Q: The target is a DUF465 domain-containing protein from Motiliproteus, possibly just one domain of it: MKTRKLIDRIRALFDDDLRSSQKNREALEEVLKQLRSKEKKFEAELQQEPSPERREKLEMKIKLVRSQRKKGIEKLKQAQQSAK

The starting nanobody is: QVQLVESGGGSVQAGGSLRLSCVASGDVGSILDAGWFRQAPGKEREGVAALYVDIGDTYYADSVKGRFTVSLDNAKNTVYLQMNSLKPEDTALYYCAAGSSIVGDLLDPNDFKYWGQGTQVTVSA

Predicted structure:
């Protein structure tokens, strides 16, 4: 799945009821894992010393992915603290 | 599948320092949290230090706060435990653990899916 579609999916999951729905928490966790896999691929490409233009694009993608994953993890932490 | 390999254990006198390393391989993209646990002979495995991979929030057992530091080198898929001001009561088999679920208590061993084989730390008086 493309990184943009993963970002769209995680943003939709931010609006879901995570506290009372294990299925919603598992869906968010799955998207977090897929985004981490994308991050790892982008990081590996950076180590191959790409063109300056490609480097800037990769760094922007990594920054976006990390920001969304951080937000998703925070929401799961809050939901887990309140879940039974 | 994820494999975890610890290293850096050994013997040291009280007041000394050791740095443990845990290298992850396999499906490392599935890892969301990681931590260190320890087990002394005749005792239950207990949480020592843990973190969420992406956000760097760290958690410590009260007995090690201020002395131990957990950290991550994301590029190397390696989690570290810097252990300073070591005491004889820190003597234990130290395990690296990793999880693929976000949990509320990172110091609960039941919340981690993957485990290393352990590295021995021995602190003499």
């Amino acid at each position: 799945m493309k990184t943009r579609k993963l970002i769209d999916r995680i943003r939709a999951l931010f609006d879901d009821d995570l506290r009372s729905s294990q299925k919603n928490r598992e869906a968010l966790e799955e998207v977090l894992k897929q985004l981490r896999s994308k991050e790892k691929k982008f990081e590996a490409e950076l180590q191959q010393e790409p063109s300056p233009e490609r480097r800037e694009k990769l760094e922007m993608k990594i920054k976006l992915v990390r920001s969304q994953r951080k937000k998703g993890i925070e929401k799961l932490k809050q939901a887990q603290q309140s879940a039974k | 599948q994820v494999q975890l390999v610890e290293s850096g254990g050994g013997s040291v006198q009280a007041g000394g320092s050791l740095r443990l390393s845990c290298v992850a391989s396999g499906d490392v993209g599935s890892i969301l949290d990681a931590g260190w646990f320890r087990q002394a002979p005749g005792k239950e495995r207990e949480g020592v230090a843990a973190l969420y991979v992406d956000i760097g929030d760290t958690y410590y057992a009260d007995s090690v706060k201020g002395r131990f530091t957990v950290s991550l080198d994301n590029a190397k898929n390696t989690v570290y435990l810097q252990m300073n001001s070591l005491k004889p009561e820190d003597t234990a088999l130290y395990y690296c653990a990793a999880g693929s679920s976000i949990v509320g208590d990172l110091l609960d061993p039941n919340d981690f899916k993957y485990w290393g084989q352990g590295t021995q730390v021995t602190v003499s008086a």

How does it sit?

A: All three CDRs lie against target helices rich in lysine and arginine. CDR1 meets target K33 and R36, CDR2 covers R69 through K77, and I102 in CDR3 rests on target I73, L76 and K77. Numbering is sequential along each chain, with no antibody scheme. The structures and binding effects are computed, not measured, and could be mistaken.

Q: Each trial mutates the template, meaning the best binder so far. The first is V53→I in CDR2, where valine rests against target R36. What happens to binding?

A: It likely goes up, and this becomes the template. I53 keeps that contact, and binder V28 now touches target K40. The extra carbon may fit better along the arginine's nonpolar stem.

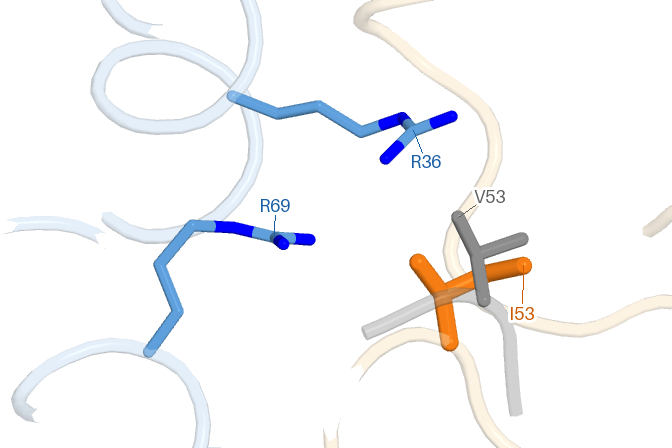
V53→I beside target R36 and R69, with the old side chain gray, the new one orange and target residues blue. Dashes in these pictures mark polar contacts in a single prediction; the text counts only contacts that most of the models share.

Q: Binder L32 in CDR1 touches target E29, L32 and K33. In CDR3, V103 has no lasting contact and G104 grazes target Q80. Is L32→F + V103→Y + G104→N an upgrade?

A: No, a large predicted downgrade, with no reliable binding pose. Three bigger side chains may crowd the interface, but this trial cannot separate their effects.

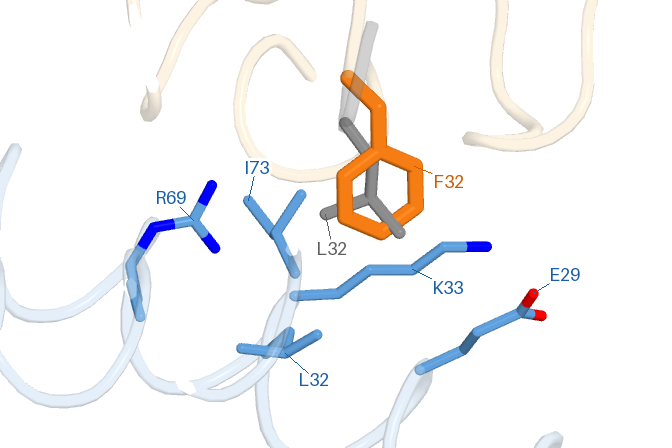
Binder L32→F with target E29, L32, K33, R69 and I73.

Q: Does G104→N alone, replacing that glycine at the edge of target Q80, undermine what the template does well?

A: Yes, predicted binding weakens. N104 makes fuller contact with Q80, so the contacts don't explain the loss.

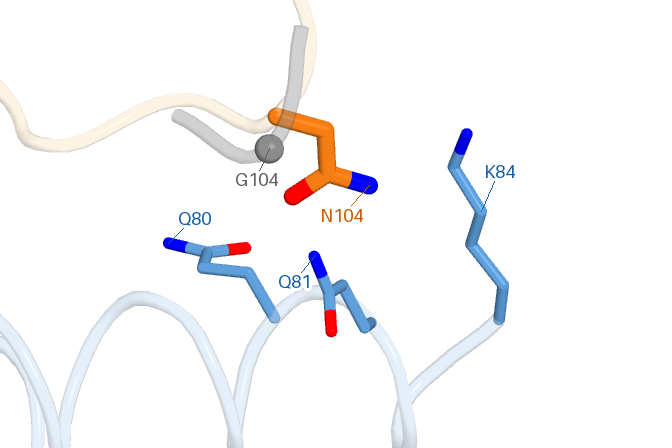
G104→N near target Q80, Q81 and K84.

Q: Y52 in CDR2 lies against target I73 and K77. What happens to binding with Y52→L?

A: It likely drops sharply, and no convincing pose emerges. In this template, the ring may provide cover for target I73 that the smaller leucine cannot.

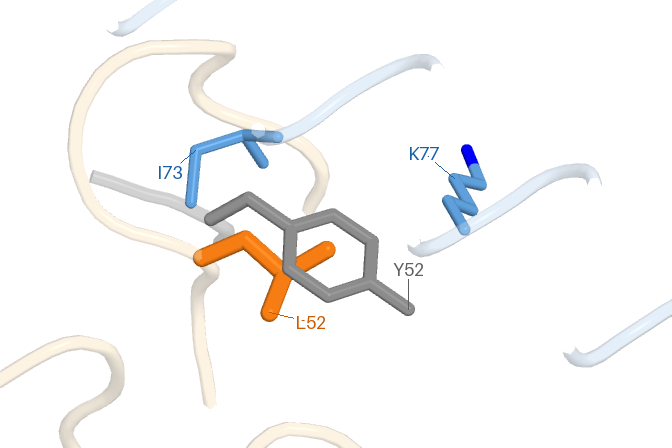
Y52→L beside target I73 and K77.

Q: G29 in CDR1 skims target K33, R36 and S37, I55 in CDR2 sits on K70 and I73, and G104 brushes Q80. Is G29→D + I55→L + G104→N an upgrade?

A: Yes, a predicted upgrade, and all three enter the template. D29 lies against target R36 and S37 and forms a salt bridge with K40. L55 extends its contacts to target E74, and N104 meets Q80. Binder D27 gains a salt bridge to target K33, while binder L32 leaves E29 and K33. An added acid plausibly suits this basic patch, though the gain belongs to the combination.

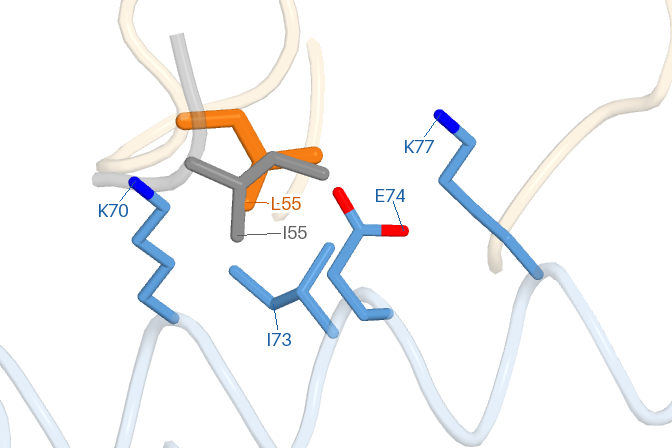
I55→L with target K70, I73, E74 and K77.

Q: Binder L32 now rests on target I73. Does L32→F undermine the template?

A: Yes, binding is expected to fall. The ring keeps target I73 and adds E29 and L32, and salt bridges appear from binder D29 to target R36 and from binder D57 to target K77. However, binder V28 loses its backbone hydrogen bond to R36. The bulk may displace CDR1 enough to outweigh the gains.

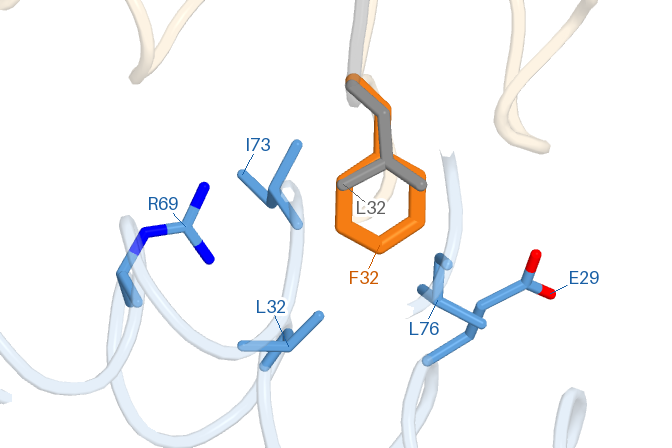
Binder L32→F among target E29, L32, R69, I73 and L76.

Q: D54 in CDR2 lies against target R69 and forms a salt bridge with it, but also sits near the negative E39. What happens to binding with D54→G?

A: It likely goes down. Glycine only grazes target R69 and K70. The salt bridge and packing seem to be worth more than relief from the nearby like charge.

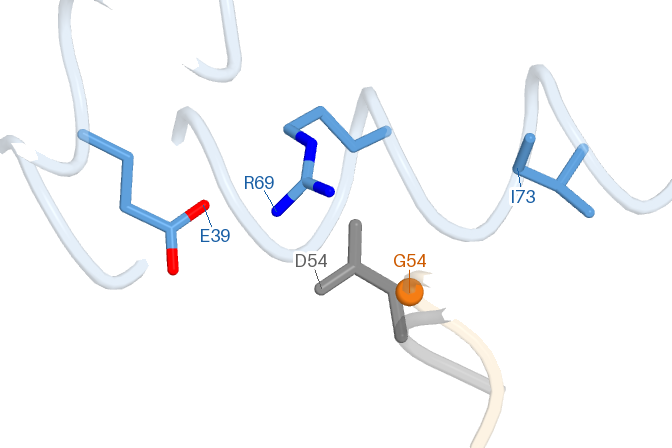
D54→G with target E39, R69 and I73.

Q: D29 touches target R36 and S37 and pairs with K40. Is D29→H an upgrade?

A: No, a steep downgrade in the predictions. Histidine still touches R36 and S37, but the K40 salt bridge disappears, as does the one from binder D27 to target K33. Contacts gained by binder L32 and D57 don't compensate. Histidine is mostly neutral, which suggests that negative charge matters here.

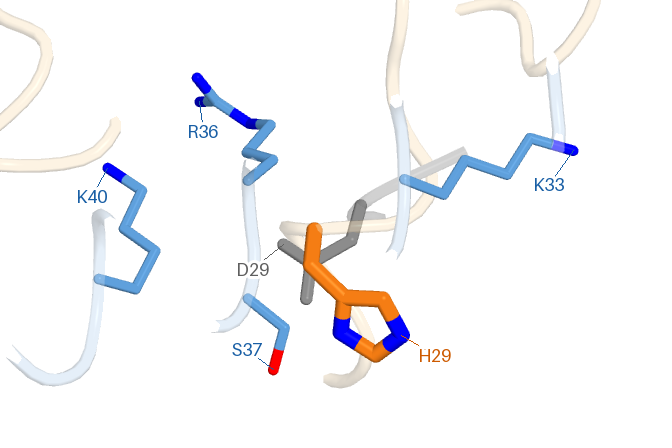
D29→H with target K33, R36, S37 and K40.

Q: In the current template, Y52 touches only target K77. Does Y52→L undermine this design?

A: No, it is predicted to build on it, and becomes the template. L52 keeps the K77 contact. Binder D54 gains a salt bridge to target R36 and no longer sits near E39, while binder D57 pairs with K77. Binder V28 and I31 lose their backbone hydrogen bonds to R36. The same mutation fared very badly earlier, when tyrosine also covered target I73. With binder L32 now there, the ring may be dispensable, and a smaller side chain may let the acids reach their partners.

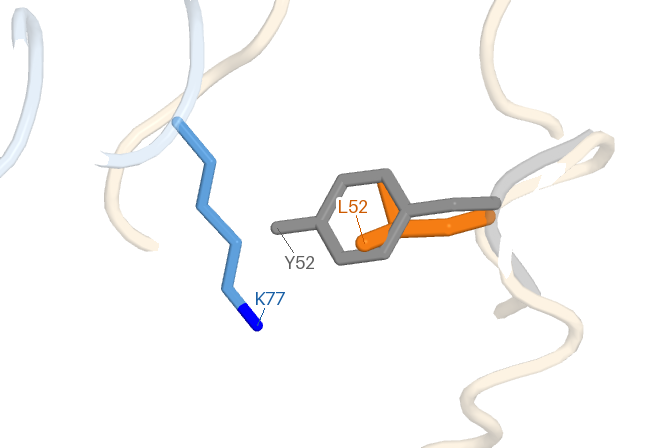
Y52→L beside target K77.

Q: D108 in CDR3 makes no consistent contact with the target. What happens to binding with D108→P?

A: It likely declines. Proline has no stable contact either, but binder N104 comes away from target Q80. Proline restricts the backbone and may reshape the loop, and the mutation also removes an acid from a binder facing a basic surface.

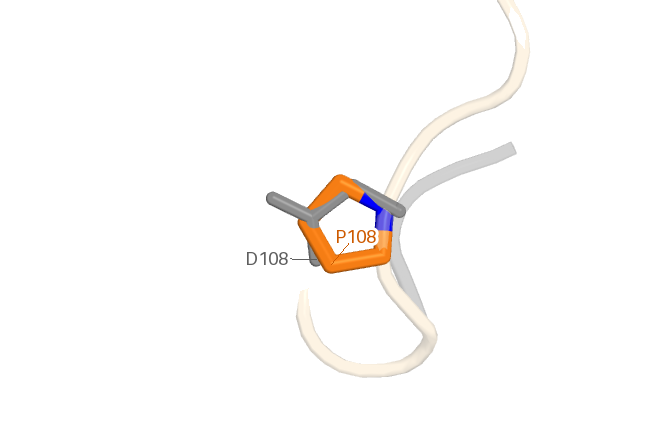
D108→P, with no target residue close enough to draw.

Q: D54 pairs with target R36 and R69 and touches I73, L55 sits on K70 and I73, and N104 meets Q80. Is D54→E + L55→I + N104→S an upgrade?

A: No, a predicted downgrade. E54 keeps the salt bridge to target R69 and touches R66 and K70, but loses R36 and comes near E39. I55 retains only target I73, and S104 just brushes Q80. The longer acid may overshoot its place between the arginines, though any of the three could contribute.

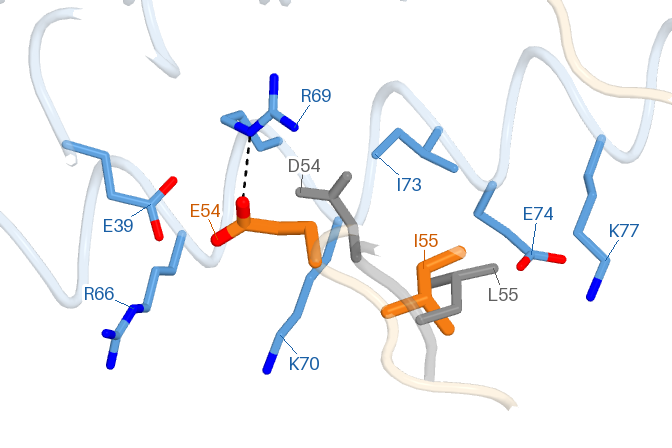
D54→E and L55→I with target E39, R66, R69, K70, I73, E74 and K77.

Q: D57 in CDR2 forms a salt bridge with target K77. Does D57→E undermine the template?

A: No, it keeps pace in the predictions, and the template stays as it is. Glutamate makes the same salt bridge, probably because the flexible lysine accommodates either length.

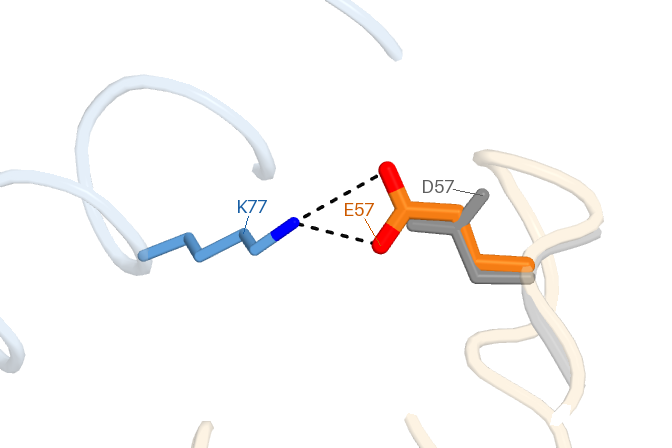
D57→E beside target K77.

Q: D27 pairs with target K33, D29 pairs with K40, and S101 in CDR3 hydrogen-bonds to E29. What happens to binding with D27→K + D29→G + S101→A?

A: It likely plunges, leaving no trustworthy pose. Together, the mutations remove two acids and a hydroxyl and put a positive charge near target K33. Any of these could be costly.

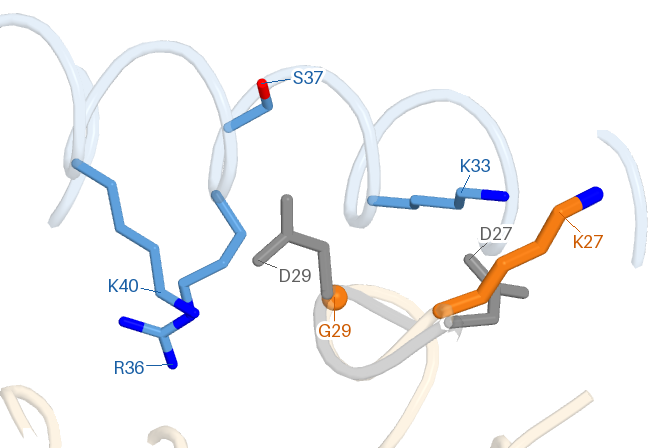
D29→G and D27→K overlaid on the template's pose, with target K33, R36, S37 and K40.

Q: N104 rests against target Q80. Is N104→S alone an upgrade?

A: No, more of a predicted sidegrade, and it is not kept. Serine hardly reaches Q80, so that contact appears to add little. This also points to the CDR2 mutations as the likelier cause of the loss with D54→E + L55→I + N104→S.

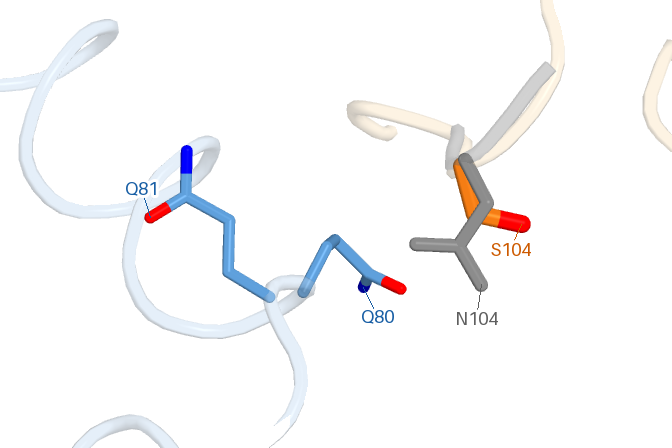
N104→S near target Q80 and Q81.

Q: D54 pairs with target R36 and R69, L55 covers K70 and I73, and D57 pairs with K77. Does D54→W + L55→Y + D57→W undermine the template?

A: Yes, severely in the predictions, with no dependable pose. The aromatic rings cannot form those salt bridges and may be too bulky for the space, though their individual effects are unknown.

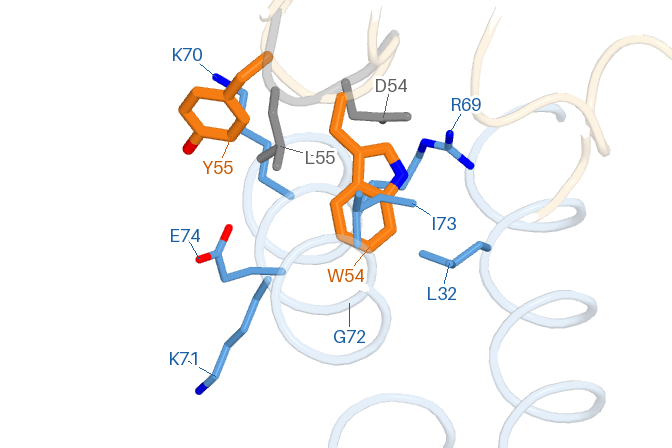
D54→W and L55→Y overlaid on the template's pose, with target L32 and R69 through E74.

Q: What happens to binding with N104→E, replacing the asparagine against target Q80?

A: It likely goes down. Glutamate makes only glancing contact with Q80, but so does serine without penalty. The cost may instead come from placing a longer, charged side chain where it finds no positive partner.

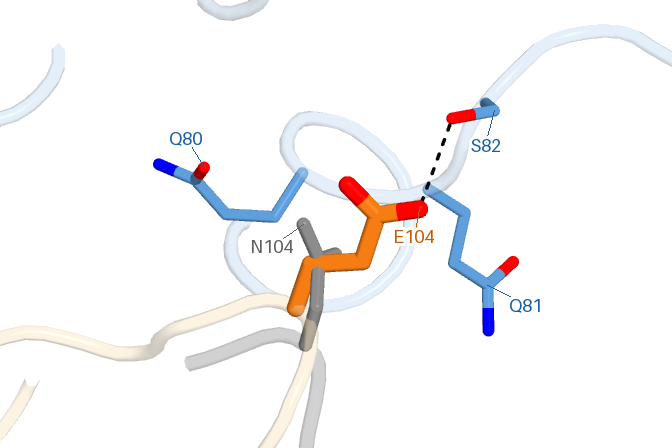
N104→E near target Q80, Q81 and S82.

Q: D29 pairs with target K40, D54 pairs with R36 and R69, and I102 nestles against I73, L76 and K77. Is D29→E + D54→L + I102→T an upgrade?

A: No, a major predicted downgrade, without a credible pose. Leucine cannot pair with the arginines, threonine brings a hydroxyl to a nonpolar patch, and glutamate shifts the charge at 29. The blame cannot be divided among them.

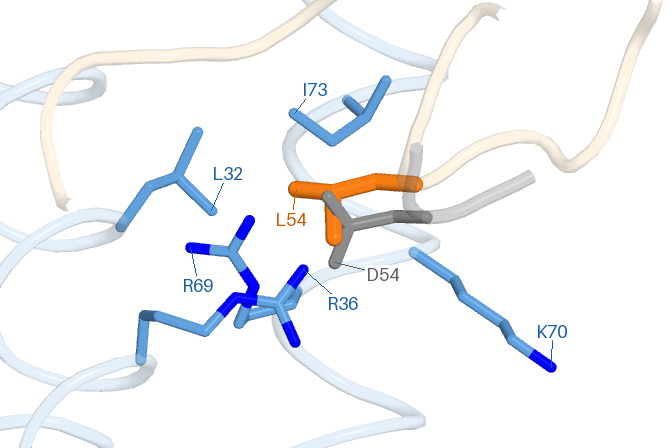
D54→L overlaid on the template's pose, with target L32, R36, R69, K70 and I73.

Q: D29 and D57 pair with target K40 and K77, respectively, and I102 lies on I73, L76 and K77. Does D29→P + D57→A + I102→V undermine the template?

A: Yes, predicted binding falls heavily, and the pose becomes uncertain. Losing both acids is a plausible cause, but proline's rigidity or valine's shorter reach could also matter.

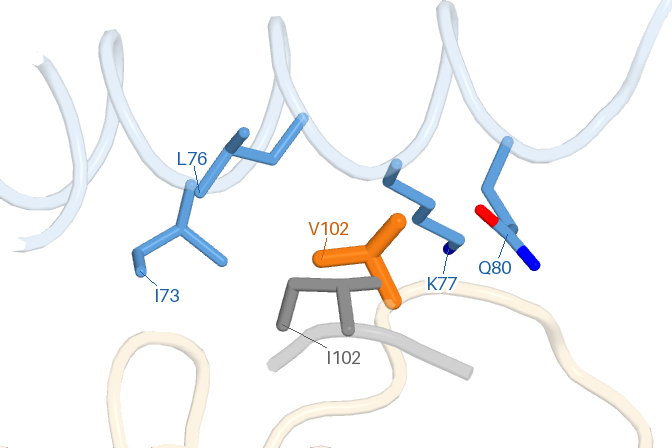
I102→V overlaid on the template's pose, with target I73, L76, K77 and Q80.

Q: L52 touches target K77, L55 touches K70 and I73, and I102 touches I73, L76 and K77. What happens to binding with L52→Y + L55→D + I102→M?

A: It likely drops a long way, with no well-defined pose. Tyrosine reverses an earlier gain, aspartate puts a charge against the nonpolar target I73, and methionine changes the shape at 102. None is tested alone here.

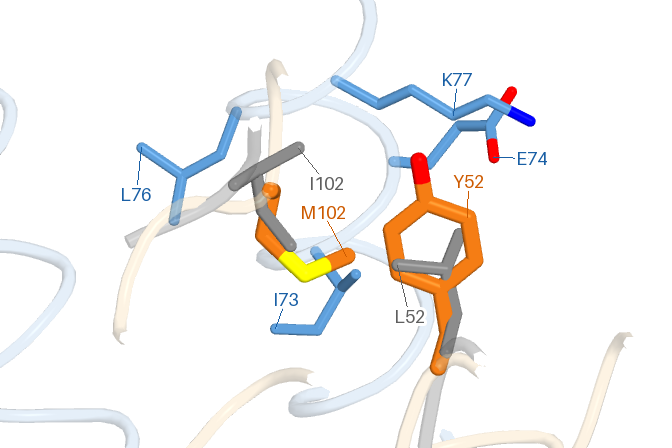
I102→M and L52→Y overlaid on the template's pose, with target I73, E74, L76 and K77.

Q: Which design comes out best overall?

A: The template carrying G29→D + Y52→L + V53→I + I55→L + G104→N: QVQLVESGGGSVQAGGSLRLSCVASGDVDSILDAGWFRQAPGKEREGVAALLIDLGDTYYADSVKGRFTVSLDNAKNTVYLQMNSLKPEDTALYYCAAGSSIVNDLLDPNDFKYWGQGTQVTVSA

It is predicted to bind far better than the start, with moderate confidence in the modelled interface.

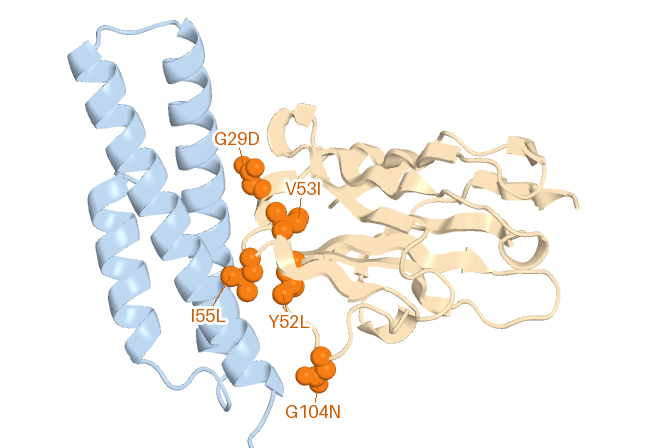
The final complex, with the target pale blue, the binder pale orange and the side chains that differ from the start as orange spheres.

Q: What does this target want from a binder?

A: The predictions favor acids facing its basic residues: binder D27 for target K33, D29 for K40, D54 for R36 and R69, and either aspartate or glutamate at 57 for K77. Single mutations support the need for an acid most clearly at 29 and 54.

They also favor medium-sized aliphatic side chains. Binder L32, L55 and I102 gather around target I73, although I102 is never mutated alone. Isoleucine is preferred to valine at 53, and leucine is favored at 52 only after other mutations are in place. At the rim, binder S101 and framework N77 hydrogen-bond to target E29 and K40, respectively, while 104 accepts asparagine or serine.

The predictions argue against removing the paired acids, crowding CDR2 with aromatics, and placing phenylalanine at 32, glutamate at 104 or proline at 108.